# Mutants of an antibody Fv against Extracellular metalloproteinase 3

Target, Extracellular metalloproteinase 3: MPATDALQPPLTKAERQICKEYGGWTNFMQSMGLKPWDSDDAEEGKAILAAFAMRDKEEEDKAANNKTNSSSGSKSG

Starting Fv, with heavy and light chains each numbered sequentially: VH: EVQLVESGGGLVQPGGSLRLSCAASGFFSSGIYLHWVRQAPGKGLEWVASIRASVGSTSYADSVKGRFTISADTSKNTAYLQMNSLRAEDTAVYYCARRRGFSRGGGLFFLPLRYWGQGTLVTVSS VL: DIQMTQSPSSLSASVGDRVTITCRASQSDLFSYAWYQQKPGKAPKLLIYSAYNLRSGVPSRFSGSRSGTDFTLTISSLQPEDFATYYCQQGPSNLVTFGQGTKVEIK

Predicted structure:
Amino acid sequence: MPATDALQPPLTKAERQICKEYGGWTNFMQSMGLKPWDSDDAEEGKAILAAFAMRDKEEEDKAANNKTNSSSGSKSG
Amino acid sequence: EVQLVESGGGLVQPGGSLRLSCAASGFFSSGIYLHWVRQAPGKGLEWVASIRASVGSTSYADSVKGRFTISADTSKNTAYLQMNSLRAEDTAVYYCARRRGFSRGGGLFFLPLRYWGQGTLVTVSS
Amino acid sequence: DIQMTQSPSSLSASVGDRVTITCRASQSDLFSYAWYQQKPGKAPKLLIYSAYNLRSGVPSRFSGSRSGTDFTLTISSLQPEDFATYYCQQGPSNLVTFGQGTKVEIK
């Protein structure tokens, strides 16, 4: 485990799960071209994880609503 | 730290031209988009143009198509806005701003405009 | 083109008031919504990203919410430094669209 993994900011459960898919905070940040120790980059990294988690949640909600609201086929996000 | 500095604003007659510059650290990174956003006195924010520096792709607002050209020199970490055939309604403070685009699982994502310059004033007046 | 309808265009409020500003988007895209604060003579400052998330250093009296394509910025107890103009922004594409702005003035 890289030592810079300890610099992970507070993340939601969904964000932590996505971060884990990248192999931890350092690997995630490197995958995005960001410096795990830099405070500005860390805020950008958290914003990226938040966007991924929100897209996943929206897709999950669409699937659930299609099963319960199949009459219209449209869904508000 | 990301810094954006605009320059090149000034007073110009209608029909004239100006070239704005935006010096932007980190401009060469893939996924970085640089935008010009203007604000007429007492008015709201209006997006003007975008460039994706790594590939040079551009987009323009309808109000400026054919008159304005956005470009970049990645070796100088600088974007430019060439403004031709200027009109009184082009009078505004011009900001440059930066956002990051990225992808996951076939989806494209964009962060908000976290970094803004201080703006440069363009006045188009007789 | 993408349209954002922000309301109200202006409001008068007193220190301590709860203030609510709404943007309706022509397209449903949750994750790229942002709210900005702008004071006279200054560049806009990011407050909220991805509809709900406060930028570091932004006071907790600011919050964002969504119902369908309606996005809301709330200031729970207005402070003197909050008198400013607020903009919503949608950016799910390489294009950027701003709401018309809401000027929050001292009553």
């Amino acid at each position: 485990m890289p030592a810079t993994d300890a610099l992970q900011p507070p993340l939601t459960k969904a964000e932590r799960q996505i971060c884990k898919e990248y192999g931890g905070w350092t690997n995630f940040m490197q995958s995005m071209g960001l410096k795990p120790w830099d405070s500005d980059d860390a805020e950008e990294g958290k914003a990226i994880l938040a966007a991924f988690a929100m897209r996943d949640k929206e897709e999950e909600d669409k699937a659930a609503n299609n099963k319960t609201n199949s009459s219209s086929g449209s869904k508000s996000g | 730290e990301v810094q954006l500095v605009e320059s090149g604003g000034g007073l110009v007659q209608p029909g004239g031209s100006l070239r704005l510059s935006c010096a932007a650290s980190g401009f060469f990174s893939s996924g970085i988009y640089l935008h010009w956003v203007r604000q007429a006195p007492g008015k709201g924010l209006e997006w003007v143009a975008s460039i994706r520096a790594s590939v040079g792709s551009t987009s323009y607002a309808d109000s400026v198509k054919g008159r304005f050209t956005i470009s970049a020199d990645t070796s100088k970490n600088t974007a430019y806005l060439q403004m031709n055939s200027l009109r009184a309604e082009d009078t505004a403070v011009y900001y440059c701003a930066r956002r990051r685009g990225f992808s996951r699982g076939g989806g494209l994502f964009f962060l908000p405009l976290r970094y803004w310059g201080q703006g440069t004033l363009v006045t188009v007046s007789s | 083109d993408i349209q954002m309808t922000q309301s109200p265009s202006s409001l008068s409020a007193s220190v301590g008031d709860r203030v609510t500003i709404t943007c309706r988007a022509s397209q449903s895209d949750l994750f790229s919504y942002a709210w900005y604060q702008q004071k006279p003579g200054k560049a806009p400052k990011l407050l909220i990203y991805s509809a709900y998330n406060l930028r570091s250093g932004v006071p907790s009296r600011f919050s964002g919410s969504r119902s369908g394509t309606d996005f809301t910025l709330t200031i729970s107890s207005l402070q003197p430094e909050d008198f400013a103009t607020y903009y919503c922004q949608q950016g799910p594409s390489n294009l950027v669209t701003f709401g018309q702005g809401t000027k929050v003035e001292i009553k």

All structures and binding outcomes here are computed predictions, not measurements.

## Heavy R104W and heavy Y115I

In CDR-H3, heavy Arg104 lies against target Ile18 and Phe52 and forms salt bridges with Glu21 and Asp56, while heavy Tyr115 grazes target Asp40 and Glu44. Predicted binding after R104W and Y115I is worse than that of the starting design, which remains the working design. The mutant cannot be placed reliably on the target, so contacts offer no explanation and neither mutation can be singled out.

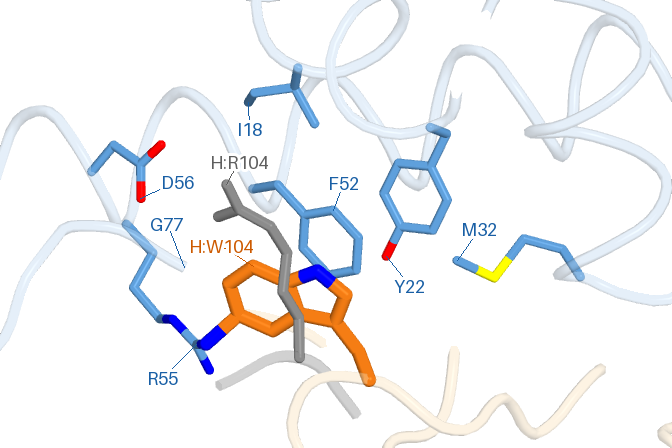
Heavy R104W with target Ile18, Phe52, Arg55 and Asp56, showing the old side chain in gray, the new one in orange and target residues in blue. These views use one predicted model apiece and draw its polar contacts as dashes; the text goes by what most predictions agree on, which may be fewer bonds.

## Heavy S103T

Heavy Ser103 in CDR-H3 only brushes target Phe52. The S103T mutant's predicted engagement with the target remains steady, and the mutation is not kept. Threonine is equally peripheral, so its extra methyl group probably buries little, although heavy Arg114 gains contact with target Glu44.

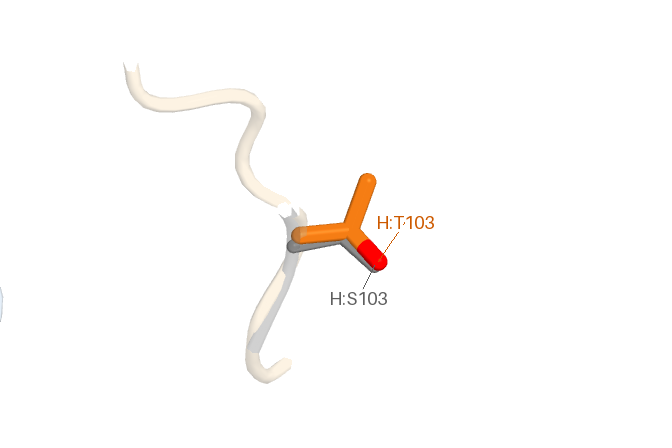
Heavy S103T, with no target residue near enough to draw.

## Light Y52S

Light Tyr52 in CDR-L2 rests against target Met54. With Y52S, the Fv is predicted to grip the target about the same, and the working design stands. Serine makes no lasting contact, which suggests that the ring contributes little.

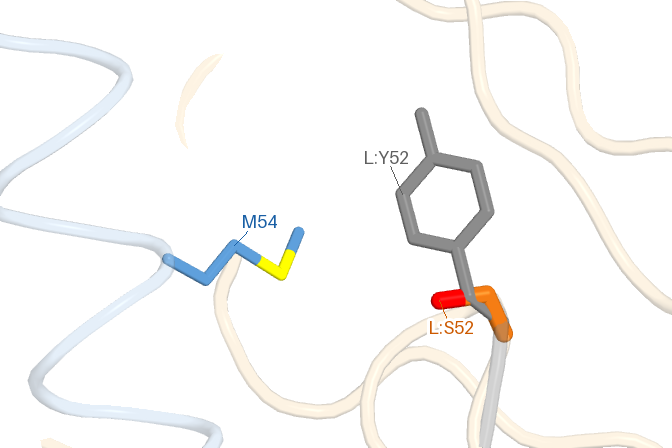
Light Y52S with target Met54.

## Light R55Q

Light Arg55 in CDR-L2 makes marginal contact with target Glu43. Computed binding after R55Q is on par with the working design, so arginine stays. Glutamine hydrogen-bonds to Glu43, but the backbone of light Ser56 loses its bond to that residue, and the changes may cancel.

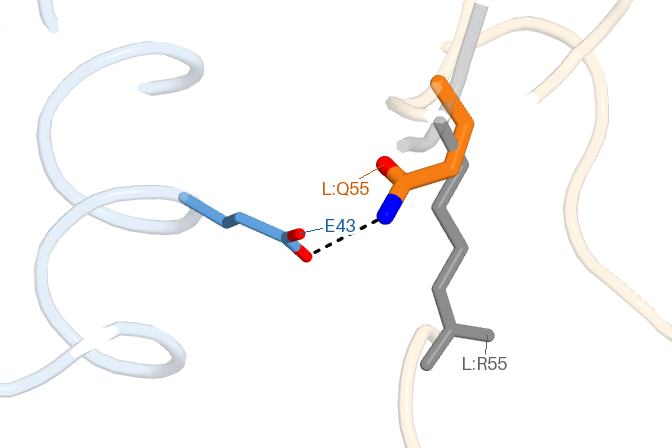
Light R55Q with target Glu43.

## Heavy L108T

Heavy Leu108 in CDR-H3 skims target Arg55. The L108T mutant's engagement is expected to hold steady, and the mutation is set aside. Threonine has no persistent contact, implying that the leucine side chain matters little to this interface.

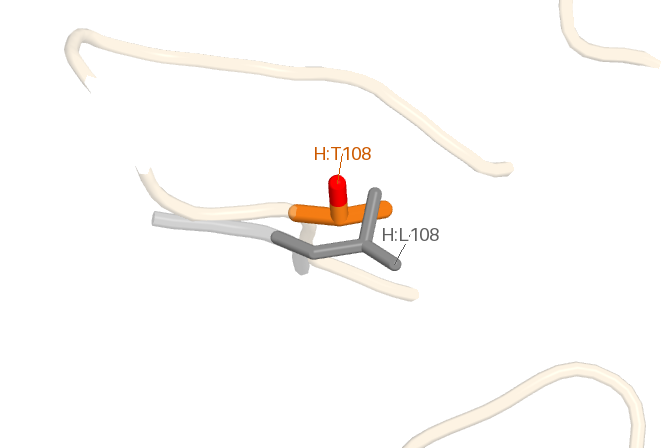
Heavy L108T, with no target residue within drawing range.

## Heavy L111E

Heavy Leu111 in CDR-H3 sits against the helical target residues Glu44, Ala47 and Ile48. With L111E, the modelled grip is about the same, and leucine is retained. Glutamate still touches Glu44 and Ile48 but brings a like charge near Glu44. New contacts may offset that repulsion: heavy Arg100 hydrogen-bonds to the target Gly33 backbone, and light Phe31 reaches target Met54.

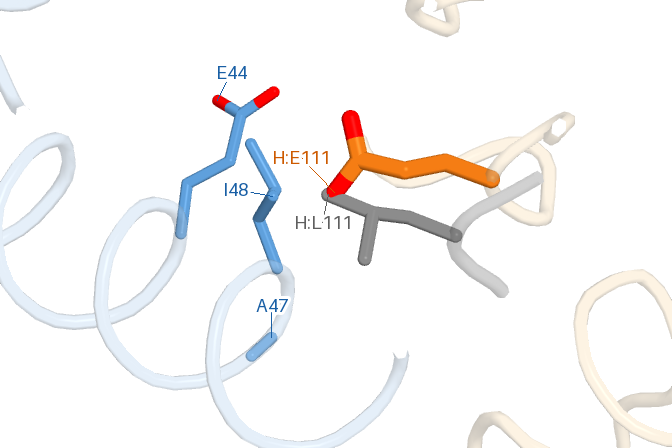
Heavy L111E with target Glu44, Ala47 and Ile48.

## Light F31Y

Light Phe31 in CDR-L1 contacts target Ala51. Predicted binding after F31Y is better than that of the working design, and the mutant replaces it. Tyrosine keeps Ala51, adds target Met54 and hydrogen-bonds to target Arg55, which also gains a bond to the heavy Leu108 backbone. A hydroxyl-bearing ring probably suits this border between nonpolar and charged surface, even though light Asp29 now approaches the like charge of target Glu58.

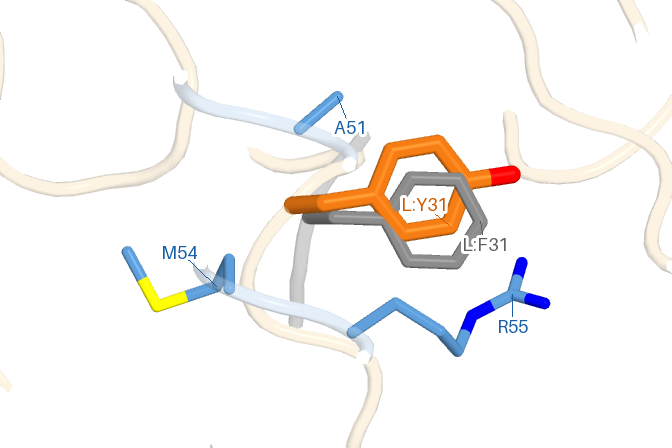
Light F31Y with target Ala51, Met54 and Arg55.

## Heavy R100H

Heavy Arg100 in CDR-H3 leans on target Leu34 and forms a salt bridge with Glu44. The R100H mutant's computed engagement stays level, leaving the working design unchanged. Histidine keeps Leu34, reaches target Ile48 and hydrogen-bonds to the target Met32 backbone, apparently making up for the lost salt bridge.

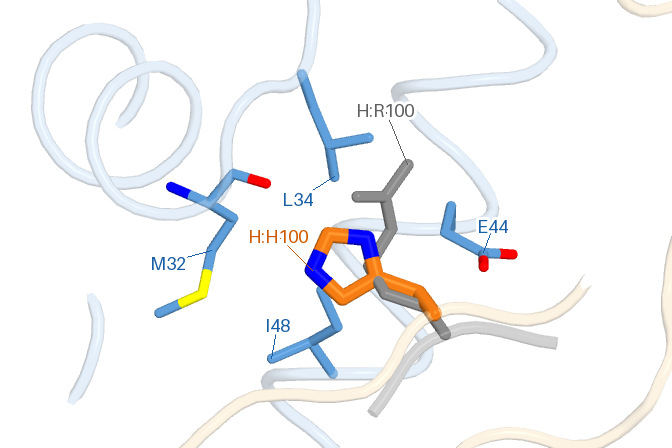
Heavy R100H with target Met32, Leu34, Glu44 and Ile48.

## Heavy R100H and heavy F109I

Heavy Arg100 contacts target Leu34 and Glu44, and heavy Phe109, also in CDR-H3, covers target Ala51, Phe52 and Arg55. With R100H and F109I, the Fv is predicted to grip better, and both mutations enter the working design.

Heavy Ile109 keeps the same partners, while heavy His100 makes its earlier contacts plus a hydrogen bond to Glu44. Heavy Ser29 and Phe102 gain target Met32, although the salt bridges from heavy Arg104 to target Glu21 and heavy Arg114 to target Asp40 disappear. Since R100H alone is neutral, the gain seems to require F109I, by itself or in combination. The smaller side chain may let the loop settle closer.

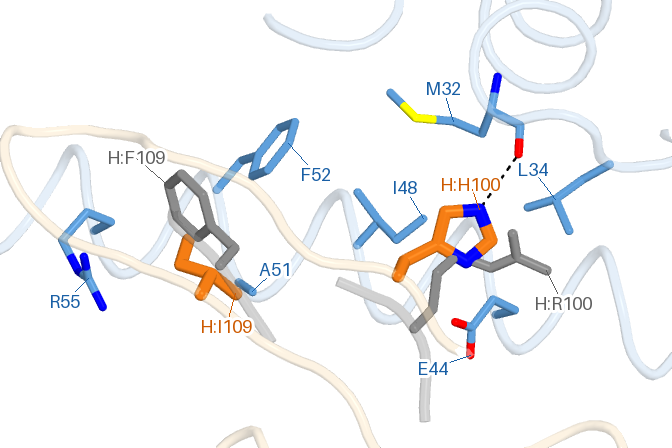
Heavy R100H and F109I with target Met32, Leu34, Glu44, Ile48, Ala51, Phe52 and Arg55.

## Heavy G107R and heavy L108F

Heavy Gly107 and Leu108 in CDR-H3 hydrogen-bond to target Arg55 through their backbones. Modelled binding after G107R and L108F is worse than that of the working design, and both are dropped. The backbone bonds vanish, and heavy Phe108 only grazes Arg55. Heavy Arg107 forms a salt bridge with target Glu59 but lies near the positive target Arg55 and Lys62. Repulsion and an altered loop shape are both plausible causes.

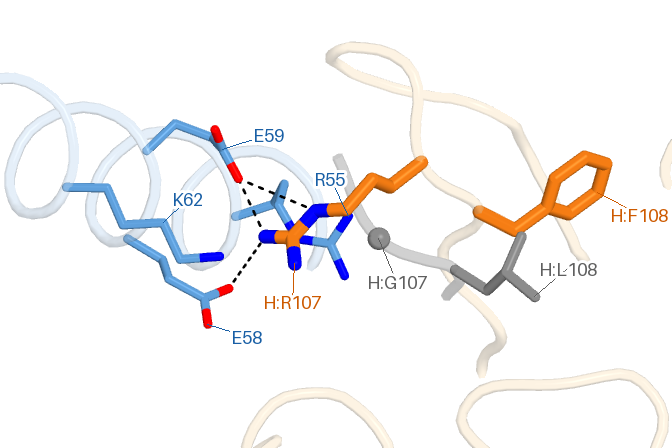
Heavy G107R and L108F with target Arg55, Glu58, Glu59 and Lys62.

## Heavy R104I and light Y31L

Heavy Arg104 now lies along target Phe52 and Arg55, with a backbone hydrogen bond to Arg55 and a salt bridge to Asp56. Light Tyr31 contacts target Ala51 and Met54. With R104I and Y31L, predicted engagement fades sharply, and neither mutation is kept.

Heavy Ile104 touches target Ala51, Phe52 and Arg55 but makes no polar bonds, and light Leu31 retains only Ala51. Heavy Leu108 also loses its backbone bond to target Arg55. Removing polar groups around this charged stretch of helix probably costs binding, though each mutation's share is unknown.

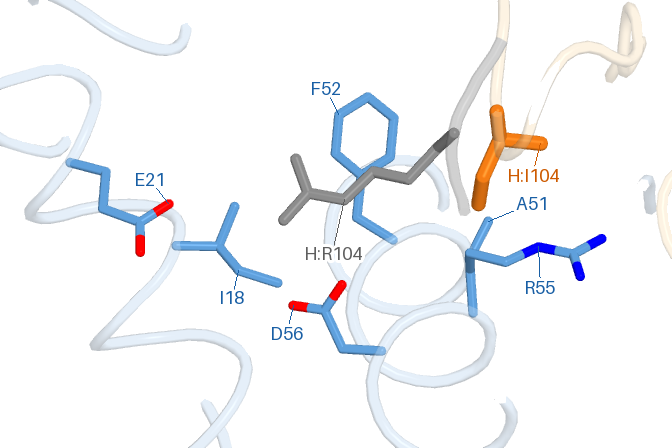
Heavy R104I with target Ala51, Phe52, Arg55 and Asp56.

## Heavy F27V and heavy R114M

Heavy Phe27 in CDR-H1 brushes target Gly33. Heavy Arg114 in CDR-H3 lies over target Asp40, Glu43 and Glu44, forming salt bridges with the glutamates. With F27V and R114M, the computed grip is worse, so the working design stands.

Heavy Val27 remains marginal, Met114 touches only target Glu44, and heavy Tyr115 loses a hydrogen bond to target Asp41. Other binder arginines gain salt bridges, apparently without compensating. Poorer coverage of the acidic patch is a likely cause, but F27V may contribute.

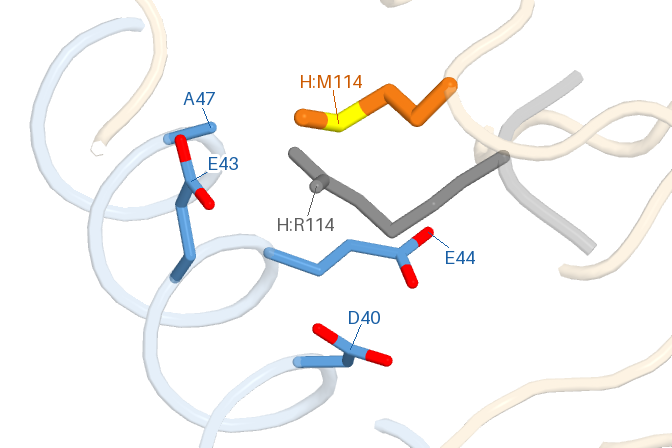
Heavy R114M with target Asp40, Glu43, Glu44 and Ala47.

## Heavy R104Y

Heavy Arg104 contacts target Phe52 and Arg55 and pairs with Asp56. Predicted binding after R104Y matches that of the working design, which keeps arginine. Tyrosine preserves the packing and the backbone bond to Arg55, and replaces the salt bridge with a hydrogen bond to Asp56. A side chain able to reach and bond with Asp56 thus seems sufficient, even without a charge.

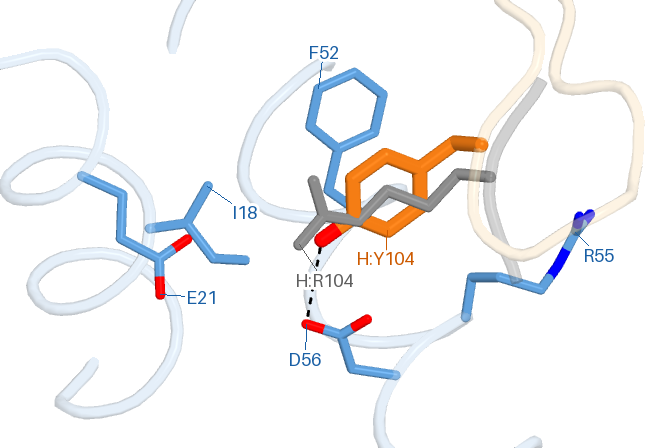
Heavy R104Y with target Phe52, Arg55 and Asp56.

## Heavy G31S and heavy R114W

Heavy Gly31 in CDR-H1 has no stable target contact, while heavy Arg114 spans target Asp40, Glu43 and Glu44. Predicted engagement intensifies with G31S and R114W, and this mutant becomes the working design.

Heavy Ser31 just reaches target Met32. Heavy Trp114 lies across target Glu43, Glu44 and Ala47 and hydrogen-bonds to the Asp40 backbone, while heavy Arg98 and light Arg55 take over the salt bridges to Glu44 and Glu43. The indole may supply breadth and a donor that methionine lacks, although its effect is not separated from that of G31S.

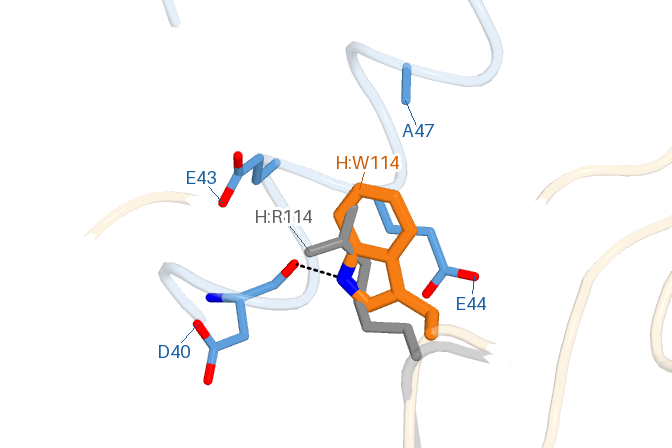
Heavy R114W with target Asp40, Glu43, Glu44 and Ala47.

## Heavy L111I

Heavy Leu111 now contacts only target Ala47. With L111I, the Fv is expected to grip worse, and leucine stays. Isoleucine touches target Glu44 and Ile48 instead, and heavy Arg104 loses its packing against target Arg55. Glutamate has the same partners without a penalty in an earlier background, so these contacts explain little. Branching near the backbone may disturb the loop.

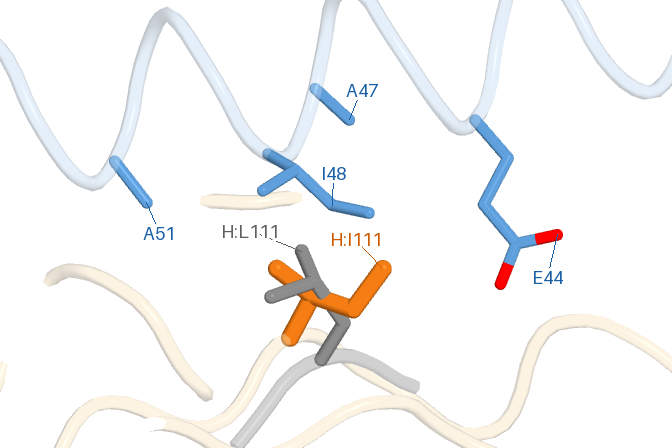
Heavy L111I with target Glu44, Ala47, Ile48 and Ala51.

## Light R55K

Light Arg55 now rests on target Glu43 and forms salt bridges with it and Asp40. Computed binding after R55K is comparable to that of the working design, and the mutation is not adopted. Lysine preserves these interactions, and light Ser56 gains a hydrogen bond to target Glu43, so either cation appears adequate.

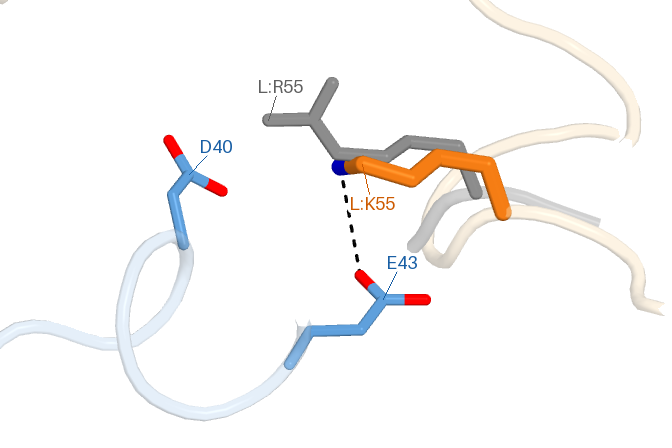
Light R55K with target Asp40 and Glu43.

## Heavy Y33W and light S32A

Neither heavy Tyr33 in CDR-H1 nor light Ser32 in CDR-L1 touches the target consistently. Predicted engagement fades with Y33W and S32A, and both are discarded. The new residues also stay clear of the target, and the only gain is a backbone hydrogen bond from heavy Glu1 to target Asp38. Contacts do not explain the decline, which may reflect altered loop support.

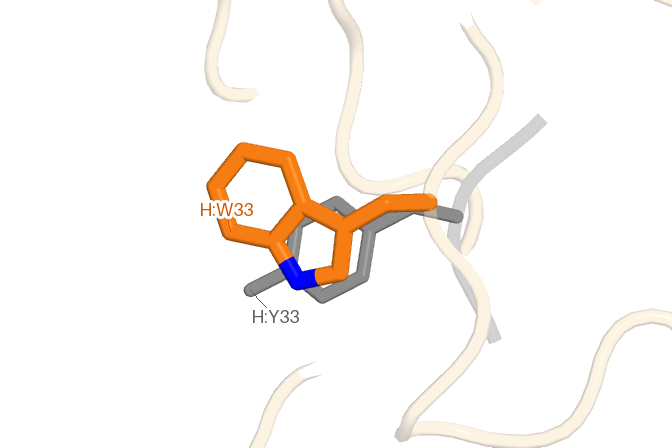
Heavy Y33W, with no target residue close enough to appear.

## The best design

The best design carries light F31Y and heavy G31S, R100H, F109I and R114W. Its predicted binding is far better than that of the starting Fv, and its interface is modelled with confidence.

Final sequence: VH: EVQLVESGGGLVQPGGSLRLSCAASGFFSSSIYLHWVRQAPGKGLEWVASIRASVGSTSYADSVKGRFTISADTSKNTAYLQMNSLRAEDTAVYYCARRHGFSRGGGLIFLPLWYWGQGTLVTVSS VL: DIQMTQSPSSLSASVGDRVTITCRASQSDLYSYAWYQQKPGKAPKLLIYSAYNLRSGVPSRFSGSRSGTDFTLTISSLQPEDFATYYCQQGPSNLVTFGQGTKVEIK

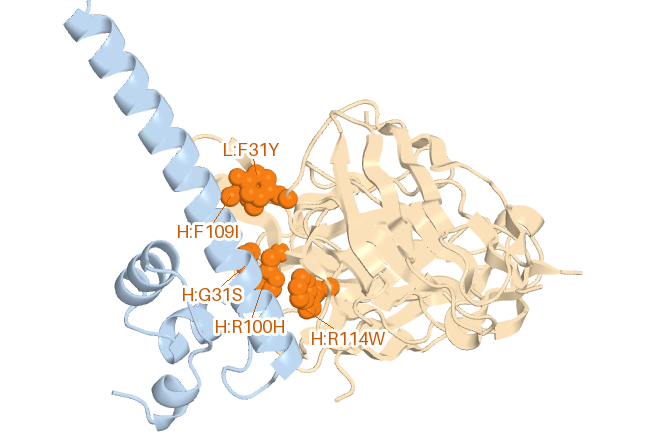
The final complex, with the target in pale blue, the binder in pale orange and side chains that differ from the start as orange spheres.

## What the target wants from a binder

The predictions favor nonpolar cover over target Met32, Leu34, Ile48, Ala51 and Phe52, edged with hydrogen bonds. CDR-H3 supplies most of it through heavy His100, Phe102 and Ile109, with His100 also bonding to target Met32 and Glu44.

Around target Met54, Arg55 and Asp56, they favor side chains that both pack and make polar bonds: tyrosine at light 31, and arginine or tyrosine at heavy 104. The backbones of heavy Gly107 and Leu108 help hold target Arg55.

At the acidic patch of target Asp40, Asp41, Glu43 and Glu44, the favored design has a broad hydrogen-bond donor, heavy Trp114, flanked by heavy Tyr115, heavy Arg98 and arginine or lysine at light 55. Heavy Leu111 and light Tyr49 cover the neighboring target Ala47.

The predictions disfavor isoleucine at heavy 111. From paired mutations only, they also argue against aliphatic residues at heavy 104 and light 31, added bulk and positive charge at heavy 107 and 108, and methionine at heavy 114. Even positions without target contact, such as heavy 33 and light 32, cannot be assumed free to change.